# A nanobody against a plant COQ10 START domain protein

The target was a START domain-containing protein from flowering plants, annotated as the coenzyme Q-binding protein COQ10. The site lay mostly on its β-strands and took in a few neighbouring loops.

Target sequence: MSLIQKGGGASALQDKEPESTETLSGDGVCIEIKRIGRNFRKIRSKVGIDASLDTVWNIMTDYEKLADIIPGLVVSKLVEKKGNSARLYQIAQQNLPLGLKFNAKVVLDCYEKDLEISPFGKKRDIEFKMVEGDFQCFEGKWSIEQLNGGQCKDSEASFDQNFQTSLSYAVDVKPKLWLPVHLIEGRICREIKTNLTSIGEEAKKVFGTLRSL

Starting nanobody: QVQLVESGGGSVQAGGSLRLSCAASGQIYLINKLGWFRQAPGKEREGVAALRFFEGTIYYADSVKGRFTVSLDNAKNTVYLQMNSLKPEDTALYYCAADTSFADSDELFVDEAYWGQGTQVTVSA

The two are predicted to dock like this:
Amino acid sequence: MSLIQKGGGASALQDKEPESTETLSGDGVCIEIKRIGRNFRKIRSKVGIDASLDTVWNIMTDYEKLADIIPGLVVSKLVEKKGNSARLYQIAQQNLPLGLKFNAKVVLDCYEKDLEISPFGKKRDIEFKMVEGDFQCFEGKWSIEQLNGGQCKDSEASFDQNFQTSLSYAVDVKPKLWLPVHLIEGRICREIKTNLTSIGEEAKKVFGTLRSL
Amino acid sequence: QVQLVESGGGSVQAGGSLRLSCAASGQIYLINKLGWFRQAPGKEREGVAALRFFEGTIYYADSVKGRFTVSLDNAKNTVYLQMNSLKPEDTALYYCAADTSFADSDELFVDEAYWGQGTQVTVSA
């Protein structure tokens, strides 16, 4: 890694298939879409959450209750859990124009990573990979980051309230060839925005309740 | 959006010290890298130091290693650049910049970083 002045190049075509990148912002959610060739998408997203990392972690790892929180997730069943590994069966449903509905079914292997601590905060990830389902490729991770861990003056409660927590969702997705990618891309991004917002509101509610007790 | 405000610039004799501050506000959870840059008269802007926020990794230009130190105050959302043993060639307008991109690039910063307005450092012989 080197220190580089402003103005780094965006020559994605030098060594690779055609790539394009688009950034979307709305409702406090930032989404980056990297388009690689005709039908492969790398989508990265992040939202700020008014809750502790532990609160968000507990929500995200309560796998069978995720369907109650995430609007497009109609089924989330824990098939098997062994230590930090979990296998989930999930069905996501999207409403399409003209009253049509689309279901995406996946069997995901999830890997709960250890808490990482640094001088600047803490982070905990859930990696996931589709082992069977309605995509050609579907894999990525959830990342929860909280800045301001461990630094405090014990006499000031505001230190606990000055943390900055974010939830990131990263997915590499390649739909099966019969799916028109441009039709599903926009819906995927809207779904990600809605899901992150819903998780954030639930986390804020849970965290606020704990603080008021 | 992210806003950055630098402060702490000034005039000092060679061998002296200054501490620059970069206060971040707005959607600071989007920041993944923050760096210090400088531009001397008649020269191109150059990188001085950079910090990857979560990993805590700090990078320094060869010209400032051992003299400059980056630190972070999470409670104030402020990054500091402690500049010791200053030389006349350190005279420049110093900027902080925040990178909010998701790219896993070999480059430390990419286009469309958020920039402060800069703070002047002048080192007299």

All structures and outcomes here were computed, and none was measured. Numbering runs sequentially along each chain, without an antibody scheme. Each step mutated the template, meaning the best design up to that point, and was compared with it.

## CDR3 and CDR1 on the strands

Introducing F to Y at position 102, in CDR3, was predicted to lower binding sharply. The phenylalanine had lain against target C30, E32, R44, S45 and K46, whereas the variant could not be placed with confidence. The added hydroxyl may have been hard to accommodate there.

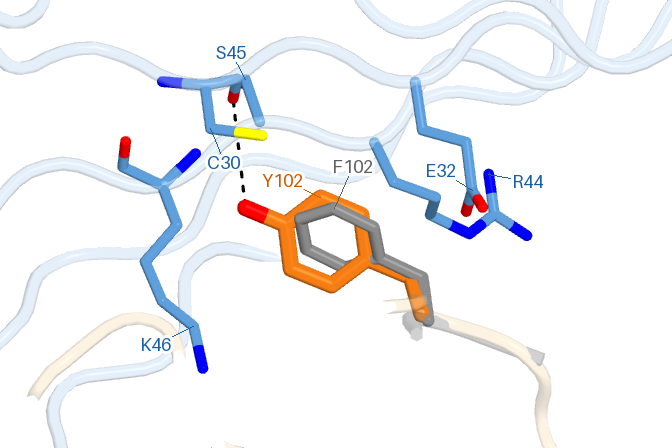
F to Y at position 102 beside target C30, E32, R44, S45 and K46, with the old side chain gray, the new one orange and target residues blue. In every panel, a dashed line is a polar contact in that particular model; the discussion ignores those that don't recur across predictions.

With L to D at position 30, in CDR1, alongside F to Y at position 102, the complex was likely far looser. Binder L30 had rested on target K46. An aspartate might have paired with that lysine, but no reliable pose emerged. Since the tyrosine alone had done similar damage, this said little about the aspartate.

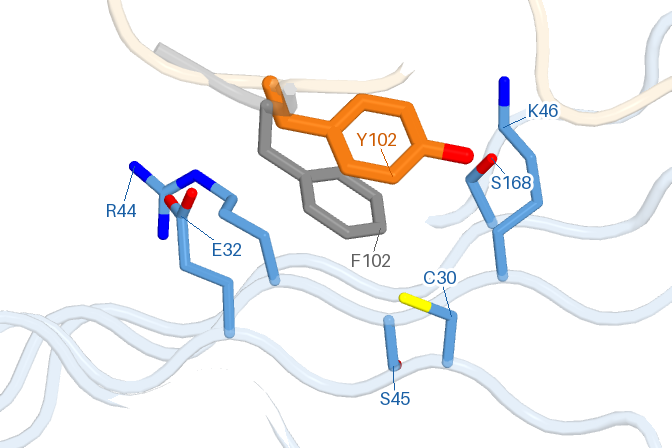
F to Y at position 102, laid onto the earlier pose, near target C30, E32, R44, S45, K46 and S168.

## CDR2 and the later part of CDR3

F to P at position 53, in CDR2, with D to S at position 111, in CDR3, was about neutral for predicted affinity. Binder F53 had only grazed target F120, while in the shifted pose the proline's backbone hydrogen-bonded to target S118. The serine gave up the aspartate's contact with target G7 and its bond to the G8 backbone. Binder F54 slid from target E116, K122 and K123 toward E145 and L147. Gains and losses may have cancelled.

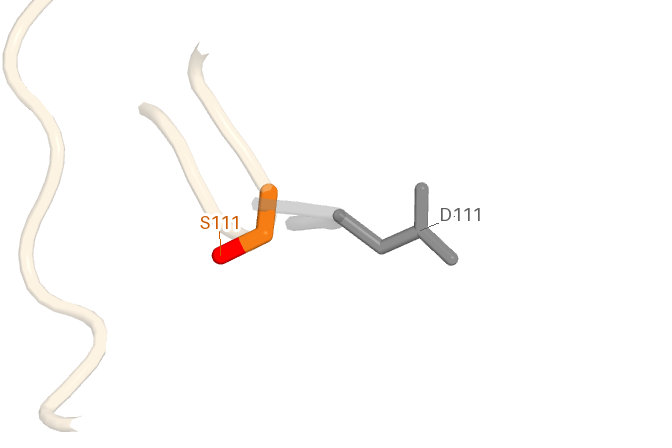
D to S at position 111, with the old binder laid onto the new pose and no target residue close enough to draw.

Upon mutation of F to A at position 109, in CDR3, the complex was predicted to form about as readily. Neither side chain touched the target consistently, so the ring seemed dispensable. The pose did move, separating binder L30 from target K46 and binder Y59 from target M1.

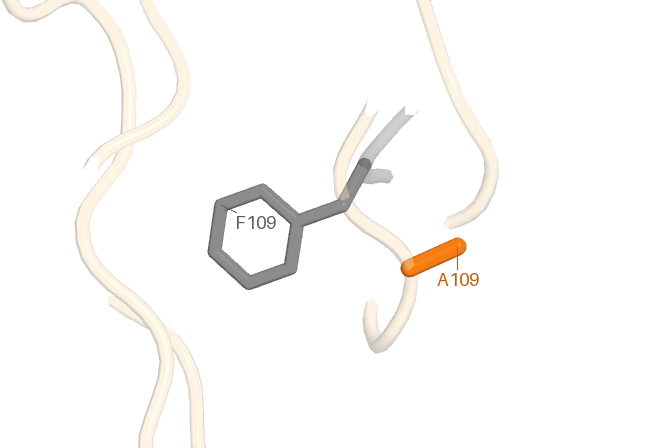
F to A at position 109, with the old binder laid onto the new pose and no target residue within drawing range.

All told, the variant with L to N at position 51, in CDR2, was expected to bind no differently. The asparagine leaned on target F120 as the leucine had, suggesting tolerance for a polar group of similar size. As the pose shifted, binder I28 and F53 reached target L147, while binder F54 lost target E116 and its backbone bond to S118.

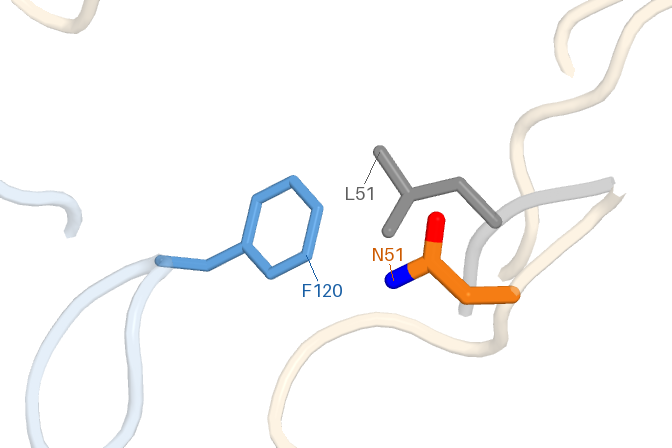
L to N at position 51 beside target F120.

## CDR1 and the flanks of the site

Put simply, Y to H at position 29, in CDR1, with D to N at position 111 made the modelled binder stick less tightly. Binder Y29 had covered target K46, V47, G48 and S166 and hydrogen-bonded to the backbone of target G28, while binder D111 had met target G7 and G8. The variant's pose was uncertain, and the two mutations could not be disentangled.

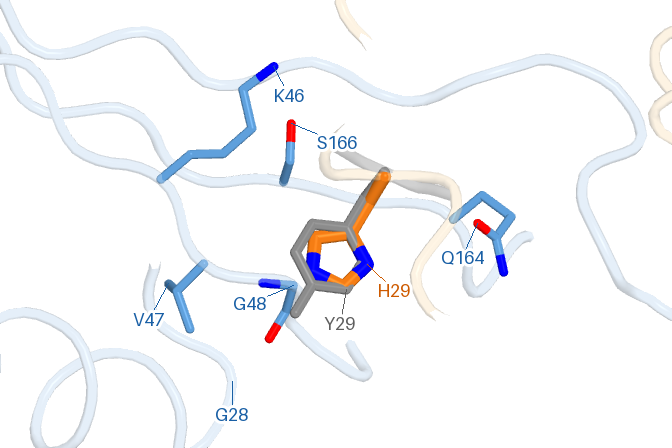
Y to H at position 29 among target G28, K46, V47, G48, Q164 and S166.

Introducing I to T at position 28, in CDR1, raised predicted binding, and this became the template. The isoleucine had pressed on target Q164, which the smaller, polar threonine only brushed. The pose readjusted: binder F53 gained target L147 and a backbone bond to S118, and binder F54 lost its own S118 bond and traded target E116 for E145. The benefit may have come from this reseating.

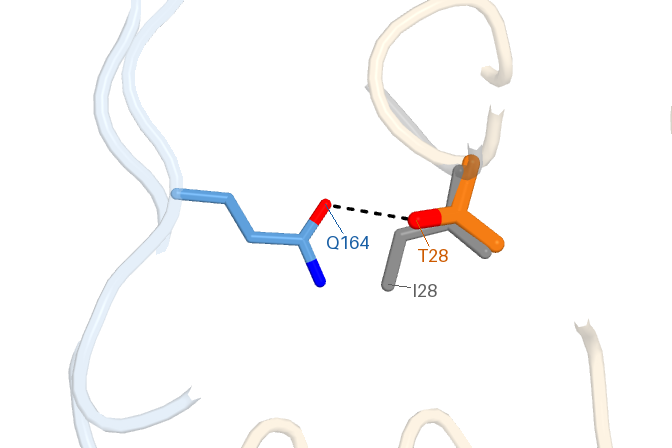
I to T at position 28 beside target Q164.

With F to S at position 53 and A to W at position 103, in CDR3, the complex was likely tighter, and both were carried forward. The alanine had made no lasting contact, but the tryptophan spread over target E32, K34, K42 and R44 and hydrogen-bonded to E32. An indole suits such a patch, since it can lie on the aliphatic stems of charged residues while donating a hydrogen bond. The serine surrendered the bond to target S118 and most contact with L147, while binder F54 recovered S118 and E116. The tryptophan was the more obvious explanation, though it was not tested alone.

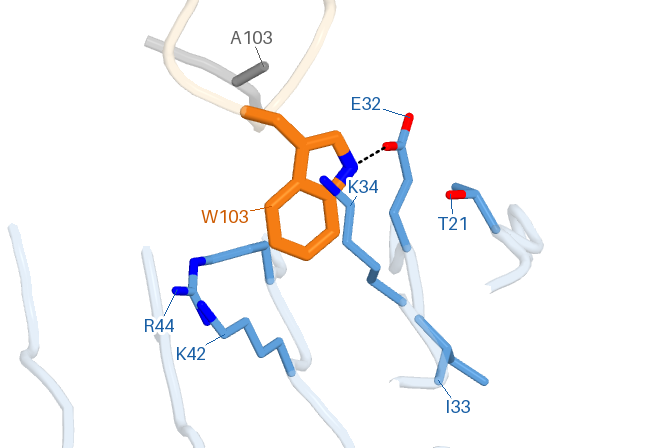
A to W at position 103 among target T21, E32, I33, K34, K42 and R44.

K to A at position 33, in CDR1, enhanced predicted affinity and joined the template. Neither residue engaged the target steadily, and the only new feature was binder E112 approaching the like-charged target E32. The contacts did not explain the gain.

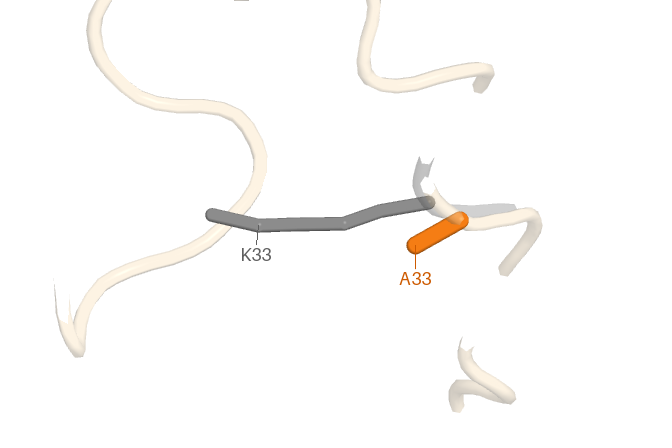
K to A at position 33, with no target residue near enough to draw.

## Contacts across the CDRs

Upon mutation of Y to R at position 29 and E to M at position 107, in CDR3, the complex was predicted to form far less readily. In a shifted pose, the arginine left target G28, K46 and V47, made a salt bridge with D50 and bonded to the I49 backbone. The methionine lost the glutamate's contact with target I4. Binder T28, which by now hydrogen-bonded to target Q164 in the template, lost that bond. The new polar contacts apparently could not make up for these losses.

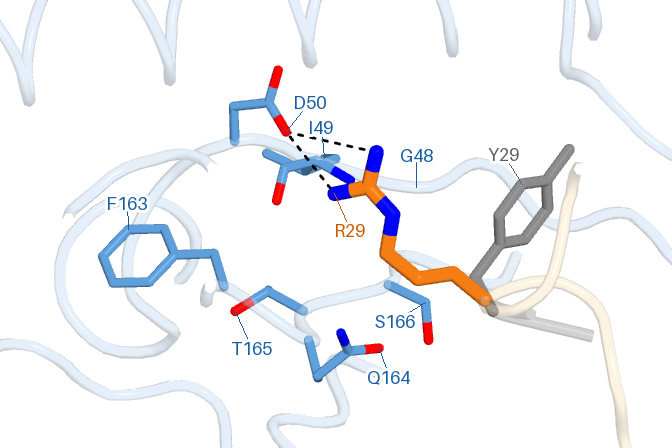
Y to R at position 29 among target G48, I49, D50, F163, Q164, T165 and S166.

All told, the variant with Y to Q at position 29 and L to P at position 30 was expected to bind far more weakly. The original pair had covered target G28, C30 and K46 through G48, and no trustworthy pose remained. Either the missing ring or proline's constraint on the loop could have been responsible.

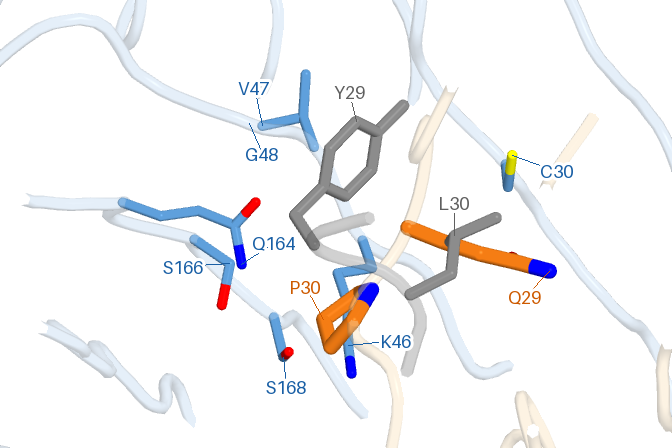
Y to Q at position 29 and L to P at position 30, laid onto the earlier pose, near target C30, K46, V47, G48, Q164, S166 and S168.

Put simply, L to N at position 30 with W to S at position 103 made the binder stick much less tightly in the prediction. The asparagine scarcely reached target C30 and K46, and the serine left the tryptophan's whole patch uncovered. A new salt bridge from binder D104 to target R44 seemed a poor exchange for two packing surfaces.

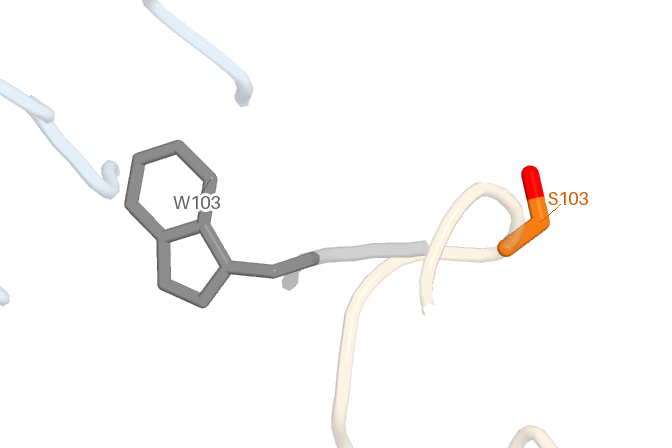
W to S at position 103, with the old binder laid onto the new pose and no target residue close enough to draw.

Introducing L to K at position 51 and F to Q at position 54, both in CDR2, lowered predicted binding greatly. The lysine stayed on target F120, although framework L72 of the binder lost it. Binder F54 had nestled among target E116, S118, G121, K122, K123, E145 and L147, and the glutamine kept only L147. Losing the ring was the likelier cause, but the lysine's charge may have contributed.

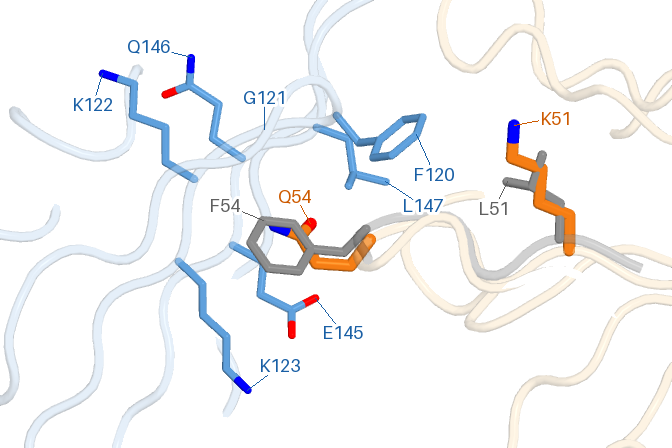
F to Q at position 54 and L to K at position 51 near target F120, G121, K122, K123, E145, Q146 and L147.

## CDR1 between target K46 and Q164

With T to S at position 28 and Y to S at position 29, the complex was likely much looser. Binder S28 lost the threonine's hydrogen bonds to target Q164, and binder S29 touched Q164 instead of the tyrosine's patch. The pose shifted, and binder W103 lost its bond to target E32, suggesting that CDR1 helped position the other loops.

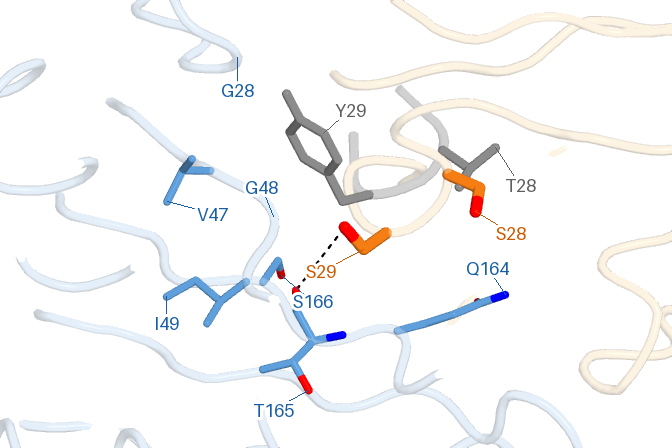
Y to S at position 29 and T to S at position 28 near target G28, V47, G48, I49, Q164, T165 and S166.

L to Y at position 30 reduced predicted affinity sharply. The tyrosine met target C30 and K46 just as the leucine had, and binder W103 even gained target I33. Crowding was conceivable, but the contacts did not account for the drop.

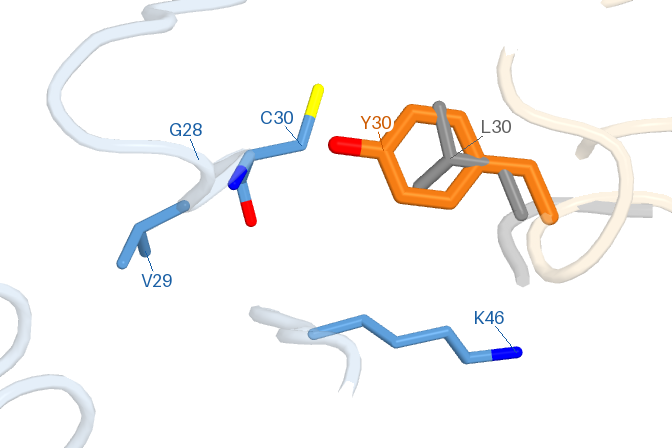
L to Y at position 30 beside target G28, V29, C30 and K46.

Upon mutation of Y to F at position 29, the complex was predicted to form about as readily. The ring stayed on target K46, V47 and G48 without the hydrogen bond to target G28, implying that the hydroxyl contributed little.

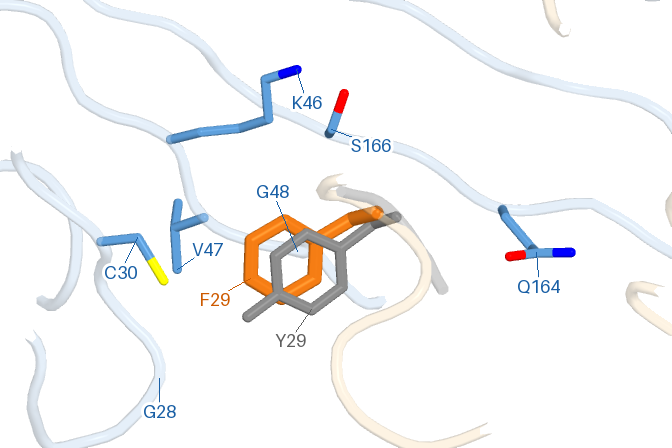
Y to F at position 29 among target G28, C30, K46, V47, G48, Q164 and S166.

All told, the variant with T to N at position 28 was expected to bind much as the template did. The asparagine made only glancing contact with target Q164, so the threonine's hydrogen bonds there appeared inessential.

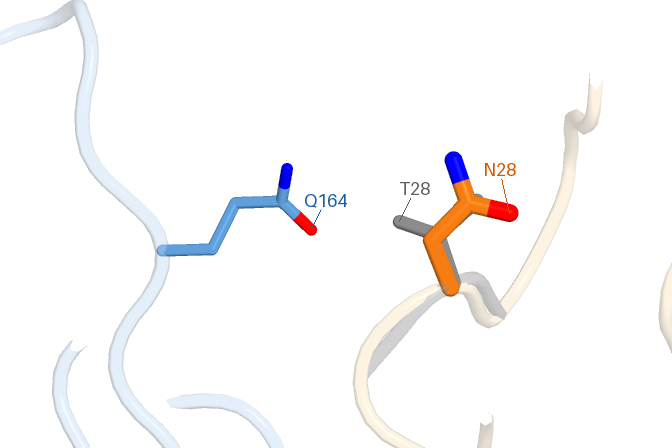
T to N at position 28 beside target Q164.

Put simply, Y to H at position 29, on its own, made the modelled binder stick less tightly. The histidine stayed on target K46, V47 and G48 but lost the bond to target G28. Phenylalanine had lost that bond without penalty, so the smaller, more polar ring was the more plausible cause.

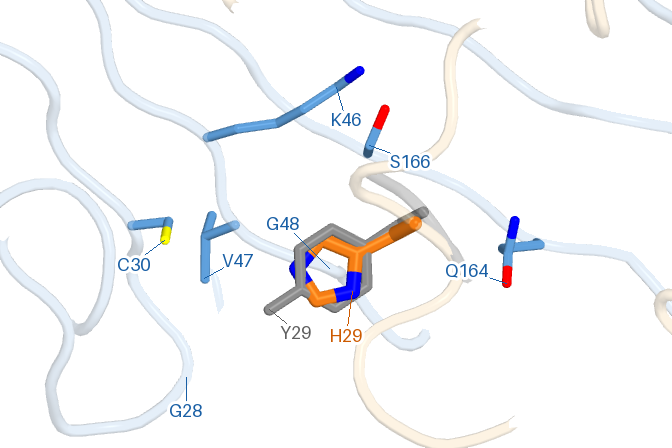
Y to H at position 29 near target G28, C30, K46, V47, G48, Q164 and S166.

## The interface as a whole

The best design carried I to T at position 28, K to A at position 33, F to S at position 53 and A to W at position 103. Its modelled interface was confident, and it was predicted to bind far better than the starting nanobody.

Final nanobody: QVQLVESGGGSVQAGGSLRLSCAASGQTYLINALGWFRQAPGKEREGVAALRSFEGTIYYADSVKGRFTVSLDNAKNTVYLQMNSLKPEDTALYYCAADTSFWDSDELFVDEAYWGQGTQVTVSA

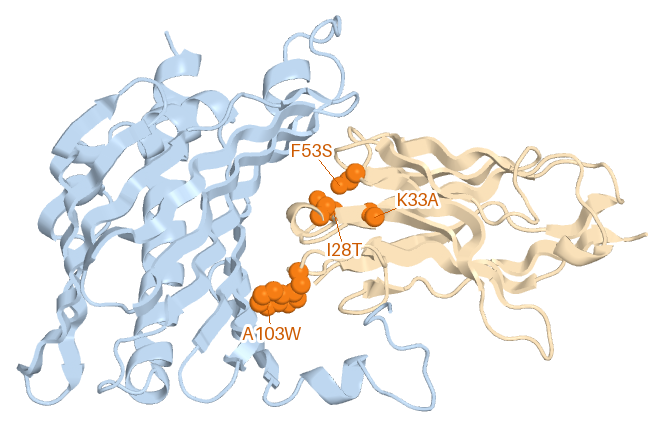
The final complex, with the target pale blue, the binder pale orange and side chains that differ from the start as orange spheres.

The predictions favored aromatic side chains laid across a largely polar target surface. Binder position 29 wanted tyrosine or phenylalanine over target K46 to G48, and position 102 preferred phenylalanine to tyrosine beside target C30 and R44 to K46. Phenylalanine at binder position 54, by target E116 to K123, and tryptophan at 103, by target E32, K34, K42 and R44, also appeared to carry the interface, though both were changed only in pairs.

Around these, the predictions favored leucine at binder position 30, threonine or asparagine at 28 and alanine over lysine at 33, with some latitude at 51, 53, 109 and 111. They argued against tyrosine at 30 or 102, histidine at 29, and giving up ring packing for polar side chains, even where a new salt bridge appeared.